Side-chain substitutions in a minibinder designed against a Pedobacter antarcticus HMA domain

The target is a heavy-metal-associated (HMA) domain-containing protein from Pedobacter antarcticus, and the sequence used may represent a single domain of it. The site spans helical surface and adjoining loops, and consists mostly of small residues, together with isoleucines and a tyrosine.

Target sequence: MAPLENIETLSLPVLGMTCAACAGSVESIIGSQPGVNKAEVNYATQSVKILFRPDQVQPTTFQKAVQSIGYDLILDTESGKEKQSP

Starting binder, 94 residues: SIVLEIIAKALKDLKEIADLIHKGDKKKAEDAAKEEEKSLKAAKKKVKKAAVKEAGGGGPDSPEAQKIIKDAEAALKNIQKNLKELKKEIEKLN

The predicted pose of the binder on its target:
Amino acid sequence: MAPLENIETLSLPVLGMTCAACAGSVESIIGSQPGVNKAEVNYATQSVKILFRPDQVQPTTFQKAVQSIGYDLILDTESGKEKQSP
Amino acid sequence: SIVLEIIAKALKDLKEIADLIHKGDKKKAEDAAKEEEKSLKAAKKKVKKAAVKEAGGGGPDSPEAQKIIKDAEAALKNIQKNLKELKKEIEKLN
């Protein structure tokens, strides 16, 4: 059976982005992980949208990568949690 | 992976530059940006060598090595773009 083209999409909060240029760094480190199709930061919502193959990479990898460059990624996937406004 | 470590180091350097800009330390931010330009040129060469090694020794023309190189070069291109934006912010400091 051919590999399924199973691309999942996650949107996760990012902490520590204090400038617009920082958003590019988060996009770069997540997008460099094997199995990631695209990573796109929304600076206004302080979040990143990640398109990835779940059979190749897990969200804990994204968290560790983001932490290694000085930011944080929140992996709480429970629906119903409310983001706080600034 | 050695390639990902090279990329992470470069991104951590960008964070340090951003922090210096936030503190208003123009001179240190300028010096750090100049060093990062040199480091990025070196990183582009290093990722090719590291990618060949990570591809399991199939040589630089192997499909595995070329994929790793292409992905790493795209990441470094984005890092260069981000550095240019930081340099514009440095010029706005007094």
């Amino acid at each position: 059976m051919a590999p399924l083209e199973n691309i999942e999409t996650l949107s996760l909060p990012v902490l520590g982005m204090t400038c617009a240029a920082c958003a590019g760094s988060v996009e770069s480190i997540i997008g460099s992980q094997p199995g990631v199709n695209k990573a796109e930061v929304n600076y206004a919502t302080q979040s990143v949208k990640i398109l990835f193959r779940p059979d190749q990479v897990q969200p804990t990898t994204f968290q560790k990568a983001v932490q290694s460059i000085g930011y944080d990624l929140i992996l709480d996937t429970e629906s119903g949690k409310e983001k706080q406004s600034p | 992976s050695i390639v990902l470590e090279i990329i992470a180091k470069a991104l951590k350097d960008l964070k340090e530059i951003a922090d210096l800009i936030h503190k208003g330390d123009k001179k240190k931010a300028e010096d750090a940006a100049k060093e990062e330009e040199k480091s990025l040129k070196a990183a582009k060469k290093k990722v090719k060598k590291a990618a060949v090694k990570e591809a399991g020794g199939g040589g630089p023309d192997s499909p595995e090595a070329q994929k790793i190189i292409k992905d790493a070069e795209a990441a470094l291109k984005n890092i260069q773009k981000n550095l240019k934006e930081l340099k514009k912010e440095i010029e706005k400091l007094n």

On the target, the site includes helical residues Ala21, Gly24, Ser25, Ile29, Ser32, Ser68 and Ile69, and loop residues Gly16, Thr18, Gly70 and Tyr71. In the starting binder, Leu11 of helix 1 rests against target Ser25, Ile29 and Ile69, Lys15 of the same helix lies on Gly70 and Tyr71, and Leu86 of helix 3 meets Ala21.

All structures and effects described here are computational predictions, and none has been confirmed by experiment. Each trial makes substitutions in the binder and is compared with the parent, the best design up to that point.

Trial 1 combines L14F and N82R, which are predicted to strengthen binding greatly. Binder Leu14, in helix 1, only grazes target Ser25, whereas Phe14 sits against Ala21. In helix 3, Asn82 hardly reaches the target, but Arg82 lies along Gly24 and hydrogen-bonds to Ser25 and the Ala21 backbone. Larger side chains plausibly suit a surface of such small residues, although the credit cannot be divided between them. This design becomes the parent.

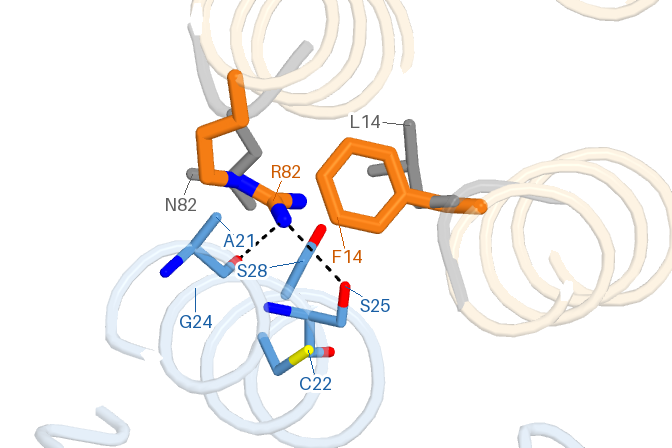
N82R and L14F near target Ala21, Gly24 and Ser25, with old side chains in gray, new ones in orange and target residues in blue. Here and below, any dashes link polar atoms that lie close in one sampled model; the text counts only contacts that most of the models share.

In trial 2, K15E with A75L is predicted to weaken binding severely, and no reliable complex is obtained. Glutamate shortens the side chain that lay on target Gly70 and Tyr71 and reverses its charge. Leucine adds bulk in helix 3, where Ala75 only brushed target Ser28 and Ser32. Either could be responsible, and the parent is retained.

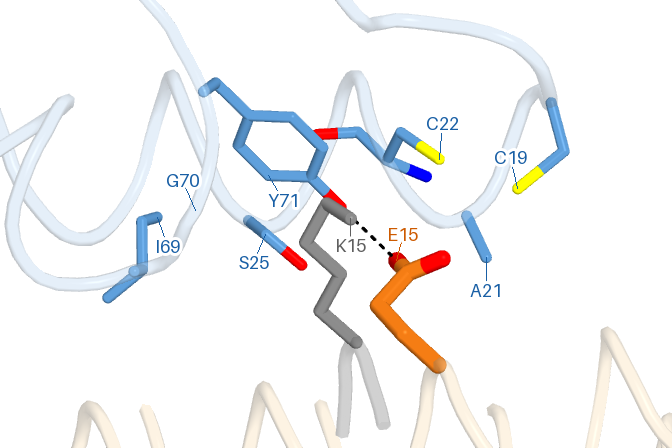
K15E with target Ile69, Gly70 and Tyr71.

Trial 3 pairs K12M with the reversion R82N and is predicted to be harmful. Binder Lys12 rests on target Ile69, while Met12 makes only glancing contact there and at Ser68. Asn82 lacks the hydrogen bonds of arginine, probably because it is too short. Both positions lose contact, and neither substitution is kept.

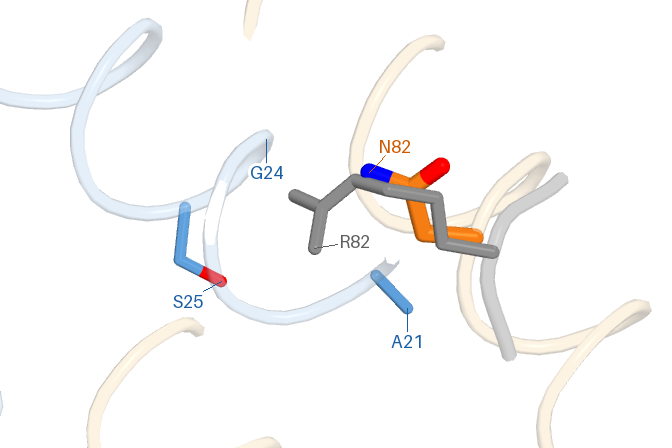
R82N with target Ala21, Gly24 and Ser25.

L4F and L86F, in trial 4, are predicted to be very harmful. Binder residue 4, near the start of helix 1, shifts from target Ser32 to Ile29. Phe86 meets Ala21 as leucine loosely did, but binder Phe14 loses its hold on that residue. One or both rings may displace the binder, and the pair is discarded.

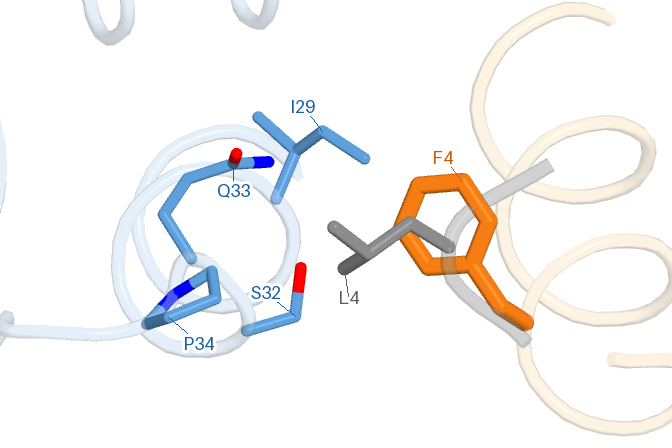
L4F with target Ile29 and Ser32.

Trial 5 makes L11F alone, which is predicted to weaken binding sharply, leaving no dependable binding mode. Binder Leu11 fits among target Ser25, Ile29 and Ile69. Phenylalanine is also hydrophobic, so the result suggests that size and shape matter in this space. Leucine stays.

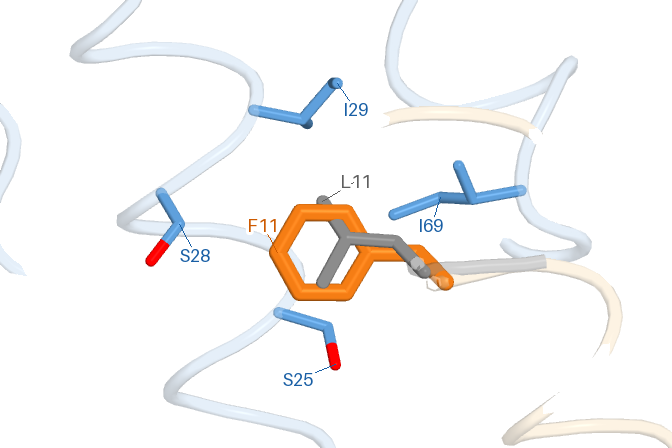
L11F with target Ser25, Ile29 and Ile69.

For L4W with L11Q, trial 6, binding is predicted to be much weaker, and the binder cannot be placed with confidence. Tryptophan is far bulkier than the leucine beside target Ser32, and glutamine brings a polar amide to the nonpolar Ile29 and Ile69. Both are plausible liabilities, and the parent is unchanged.

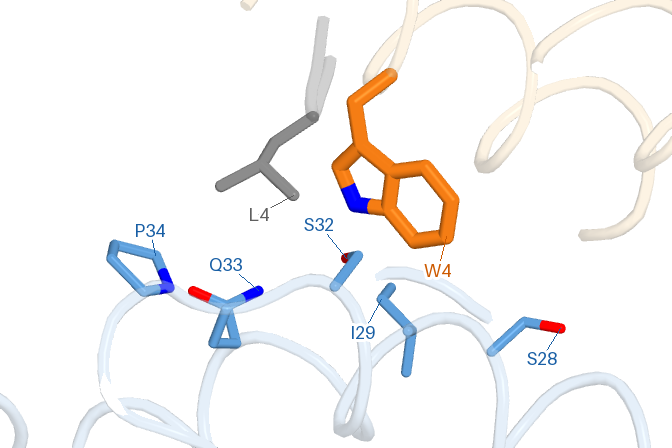
L4W with target Ser28, Ile29 and Ser32.

Trial 7 introduces F14K, predicted to be strongly harmful. The binder's ring had covered the methyl group of target Ala21, and with lysine no credible complex emerges. A flexible, charged side chain is probably a poor replacement for that broad nonpolar face, so Phe14 remains.

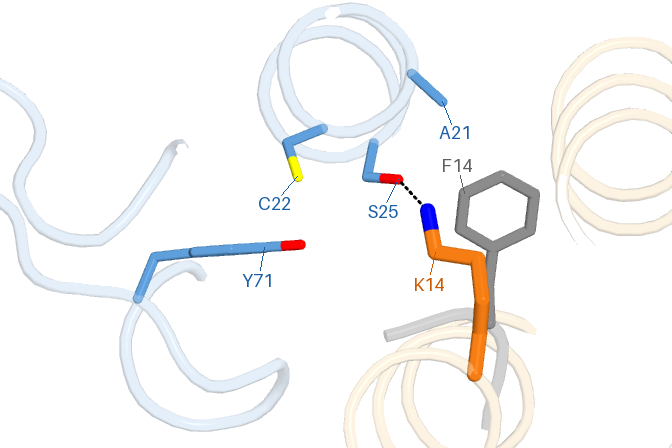
F14K with target Ala21, Cys22, Ser25 and Tyr71.

In trial 8, L11Q with R82Q is predicted to weaken binding greatly, again without a well-defined complex. The substitutions remove both the leucine against target Ile29 and Ile69 and the arginine bonded to Ala21 and Ser25. Neither is carried forward.

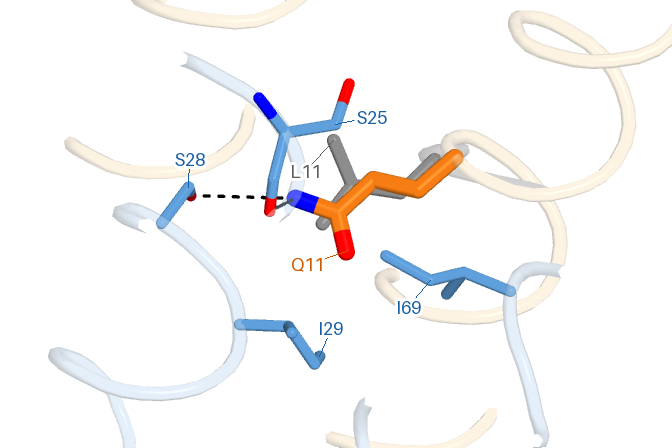
L11Q with target Ser25, Ile29 and Ile69.

Trial 9 makes R82Q by itself, which is predicted to weaken binding. Binder Gln82 touches target Ala21 but loses the hydrogen bonds and the contact with Gly24, suggesting that an amide cannot match the reach and geometry of arginine's guanidinium group. The loss is milder than in trial 8, which implicates L11Q there. Arg82 is retained.

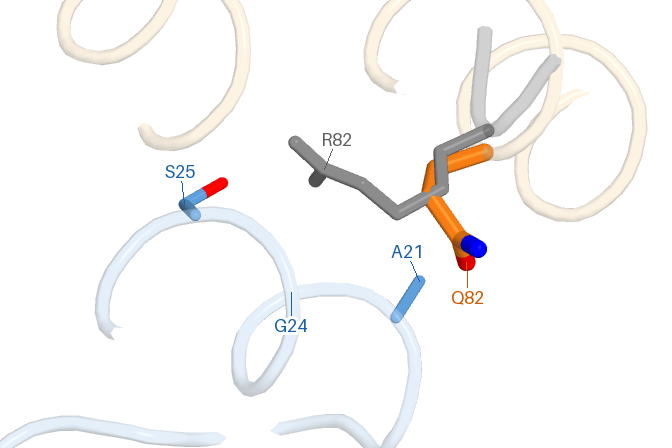
R82Q with target Ala21, Gly24 and Ser25.

A8K and R82H together, in trial 10, are predicted to be very harmful. Binder Lys8, in helix 1, reaches target Ile29, Ser68 and Ile69, which alanine only skimmed. However, His82 touches Ala21 without hydrogen bonding, and binder Leu4 leaves Ser32. The lost bonds, or a charge beside the isoleucines, may outweigh the added contact. The parent stands.

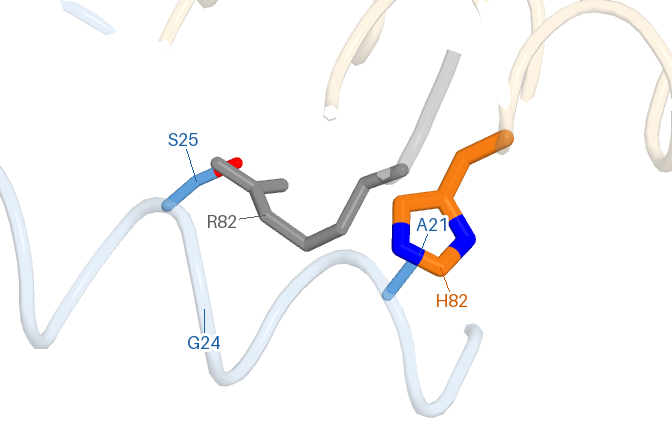
R82H with target Ala21, Gly24 and Ser25.

Trial 11 makes L4M, which is predicted to strengthen binding. Methionine lies on target Ser32 just as leucine does, so the local contact does not explain the gain. Elsewhere, binder His22 now meets target Thr18, Arg82 settles against Ser25, and Leu86 closes on Ala21. The flexible, unbranched side chain may let the whole binder seat better. This design becomes the parent.

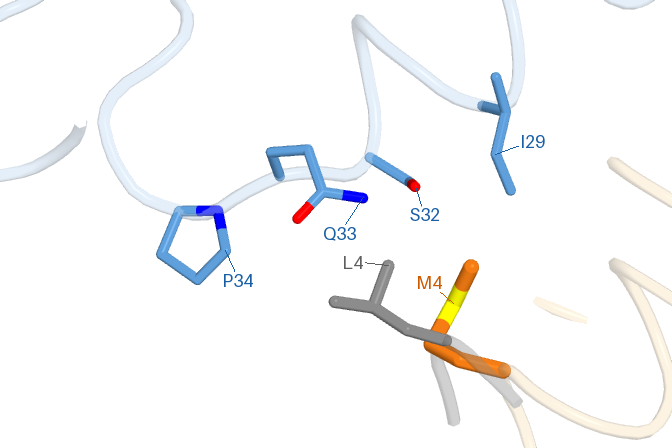
L4M with target Ile29 and Ser32.

Trial 12, D19S with R82I, is predicted to weaken binding markedly and yields no trustworthy complex. Binder Asp19, in helix 1, has only marginal contact with target Thr18. The isoleucine side chain cannot form the hydrogen bonds of Arg82, making it the likelier cause, though this is not isolated. Both are dropped.

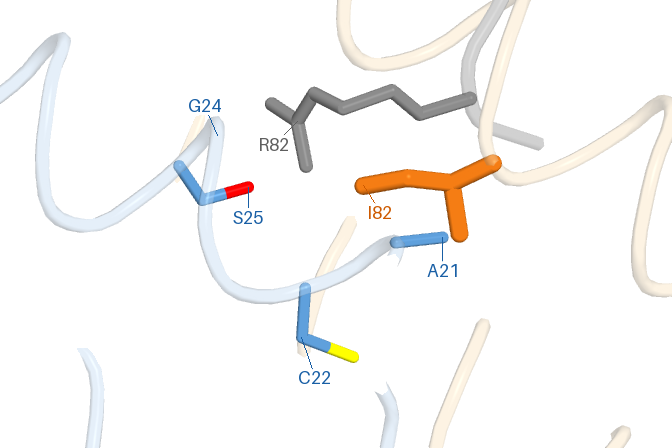
R82I with target Ala21, Gly24 and Ser25.

In trial 13, K15Q and L86F are predicted to be severely harmful, with the binder's placement left uncertain. In the parent, Lys15 extends across target Gly16, Gly70 and Tyr71, and Leu86 rests on Ala21. Glutamine gives up length and charge, while phenylalanine may crowd Ala21. Neither is adopted.

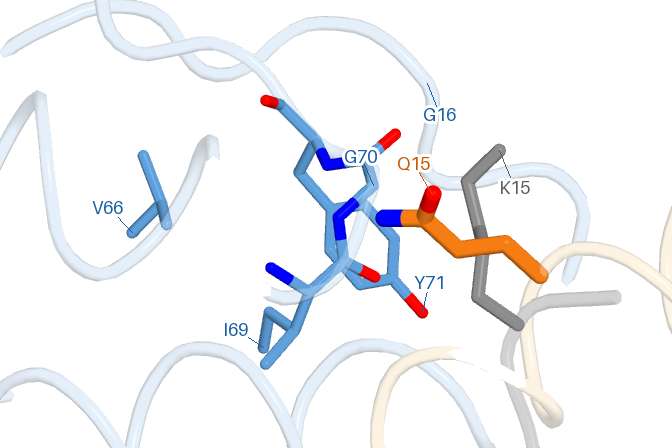
K15Q, with the variant laid onto the earlier design's pose, near target Gly16, Gly70 and Tyr71.

Trial 14 combines A8I and A75K and is predicted to be helpful. Binder Ile8 fills out the faint contact that alanine made with target Ile29, Ser68 and Ile69, and Lys12 gains contact with Ser68. Lys75 stays peripheral, brushing Ser28 and Ser32. Ile8 reaches the same residues as Lys8 in trial 10 but carries no charge, and it is the more likely source of the gain, although it is not tested alone. Both substitutions enter the parent.

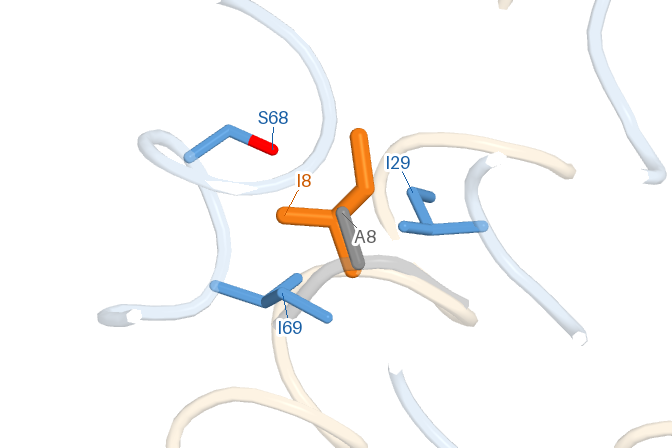
A8I with target Ile29, Ser68 and Ile69.

K15F, the sole substitution in trial 15, is predicted to weaken binding drastically. No convincing complex forms once the lysine over target Gly16, Gly70 and Tyr71 is replaced. Together with the glutamate and glutamine variants, this suggests that these loops prefer a long, flexible, positively charged side chain. Lys15 is kept.

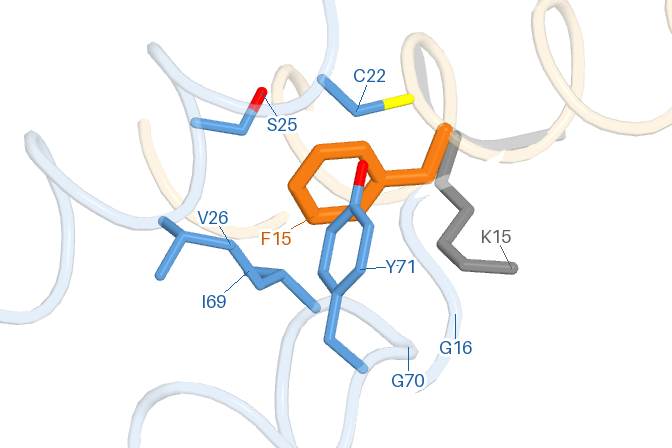
K15F, with the variant laid onto the earlier design's pose, near target Gly16, Gly70 and Tyr71.

Trial 16 makes M4Q, which is predicted to be very harmful. Unlike methionine on Ser32, Gln4 keeps no consistent contact with the target. Binder Ile8 also loses target Ser68 and Ile69, and Phe14 loses Ala21. Because glutamine resembles methionine in length, its polarity probably unsettles helix 1. Met4 remains.

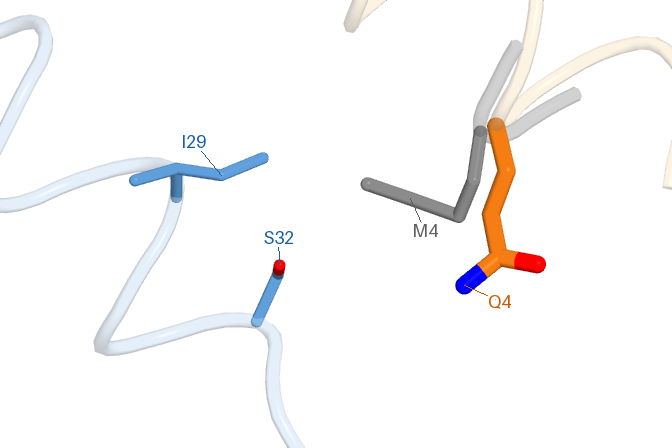
M4Q with target Ile29 and Ser32.

The best design overall is that of trial 14, carrying L4M, A8I, L14F, A75K and N82R. It has a confidently modelled interface and is predicted to bind much more strongly than the starting design.

Final binder: SIVMEIIIKALKDFKEIADLIHKGDKKKAEDAAKEEEKSLKAAKKKVKKAAVKEAGGGGPDSPEAQKIIKDAEAKLKNIQKRLKELKKEIEKLN

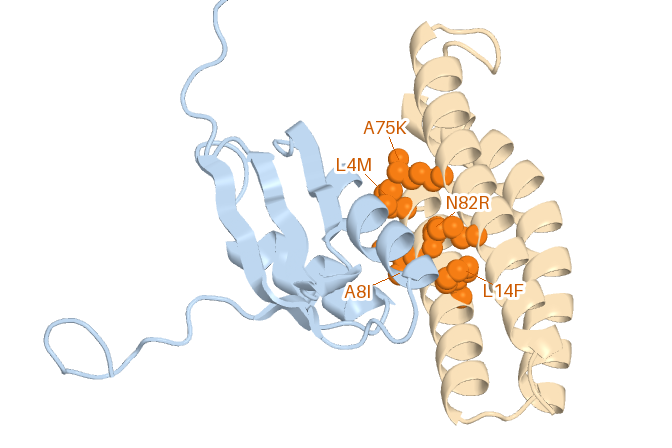
The whole final complex, with the target in pale blue, the binder in pale orange and side chains that differ from the start as orange spheres.

Against this target, the predictions favor a nonpolar stripe along binder helix 1: flexible Met4 on target Ser32, branched Ile8 and Leu11 against Ile29 and Ile69, and aromatic Phe14 over Ala21. They also favor long basic side chains, chiefly Lys15 across the target's Gly16, Gly70 and Tyr71, and Arg82 hydrogen-bonded to Ser25 and the Ala21 backbone. Binder Lys12, His22 and Leu86 add supporting contacts with target Ser68 and Ile69, Thr18, and Ala21, respectively.

The predictions disfavor glutamine at binder positions 4 and 11, lysine at 14, phenylalanine at 11 or 15, and every replacement tried for Arg82. Aromatic rings at 4 or 86 and lysine at 8 also appear unfavorable, though each is seen only alongside another substitution.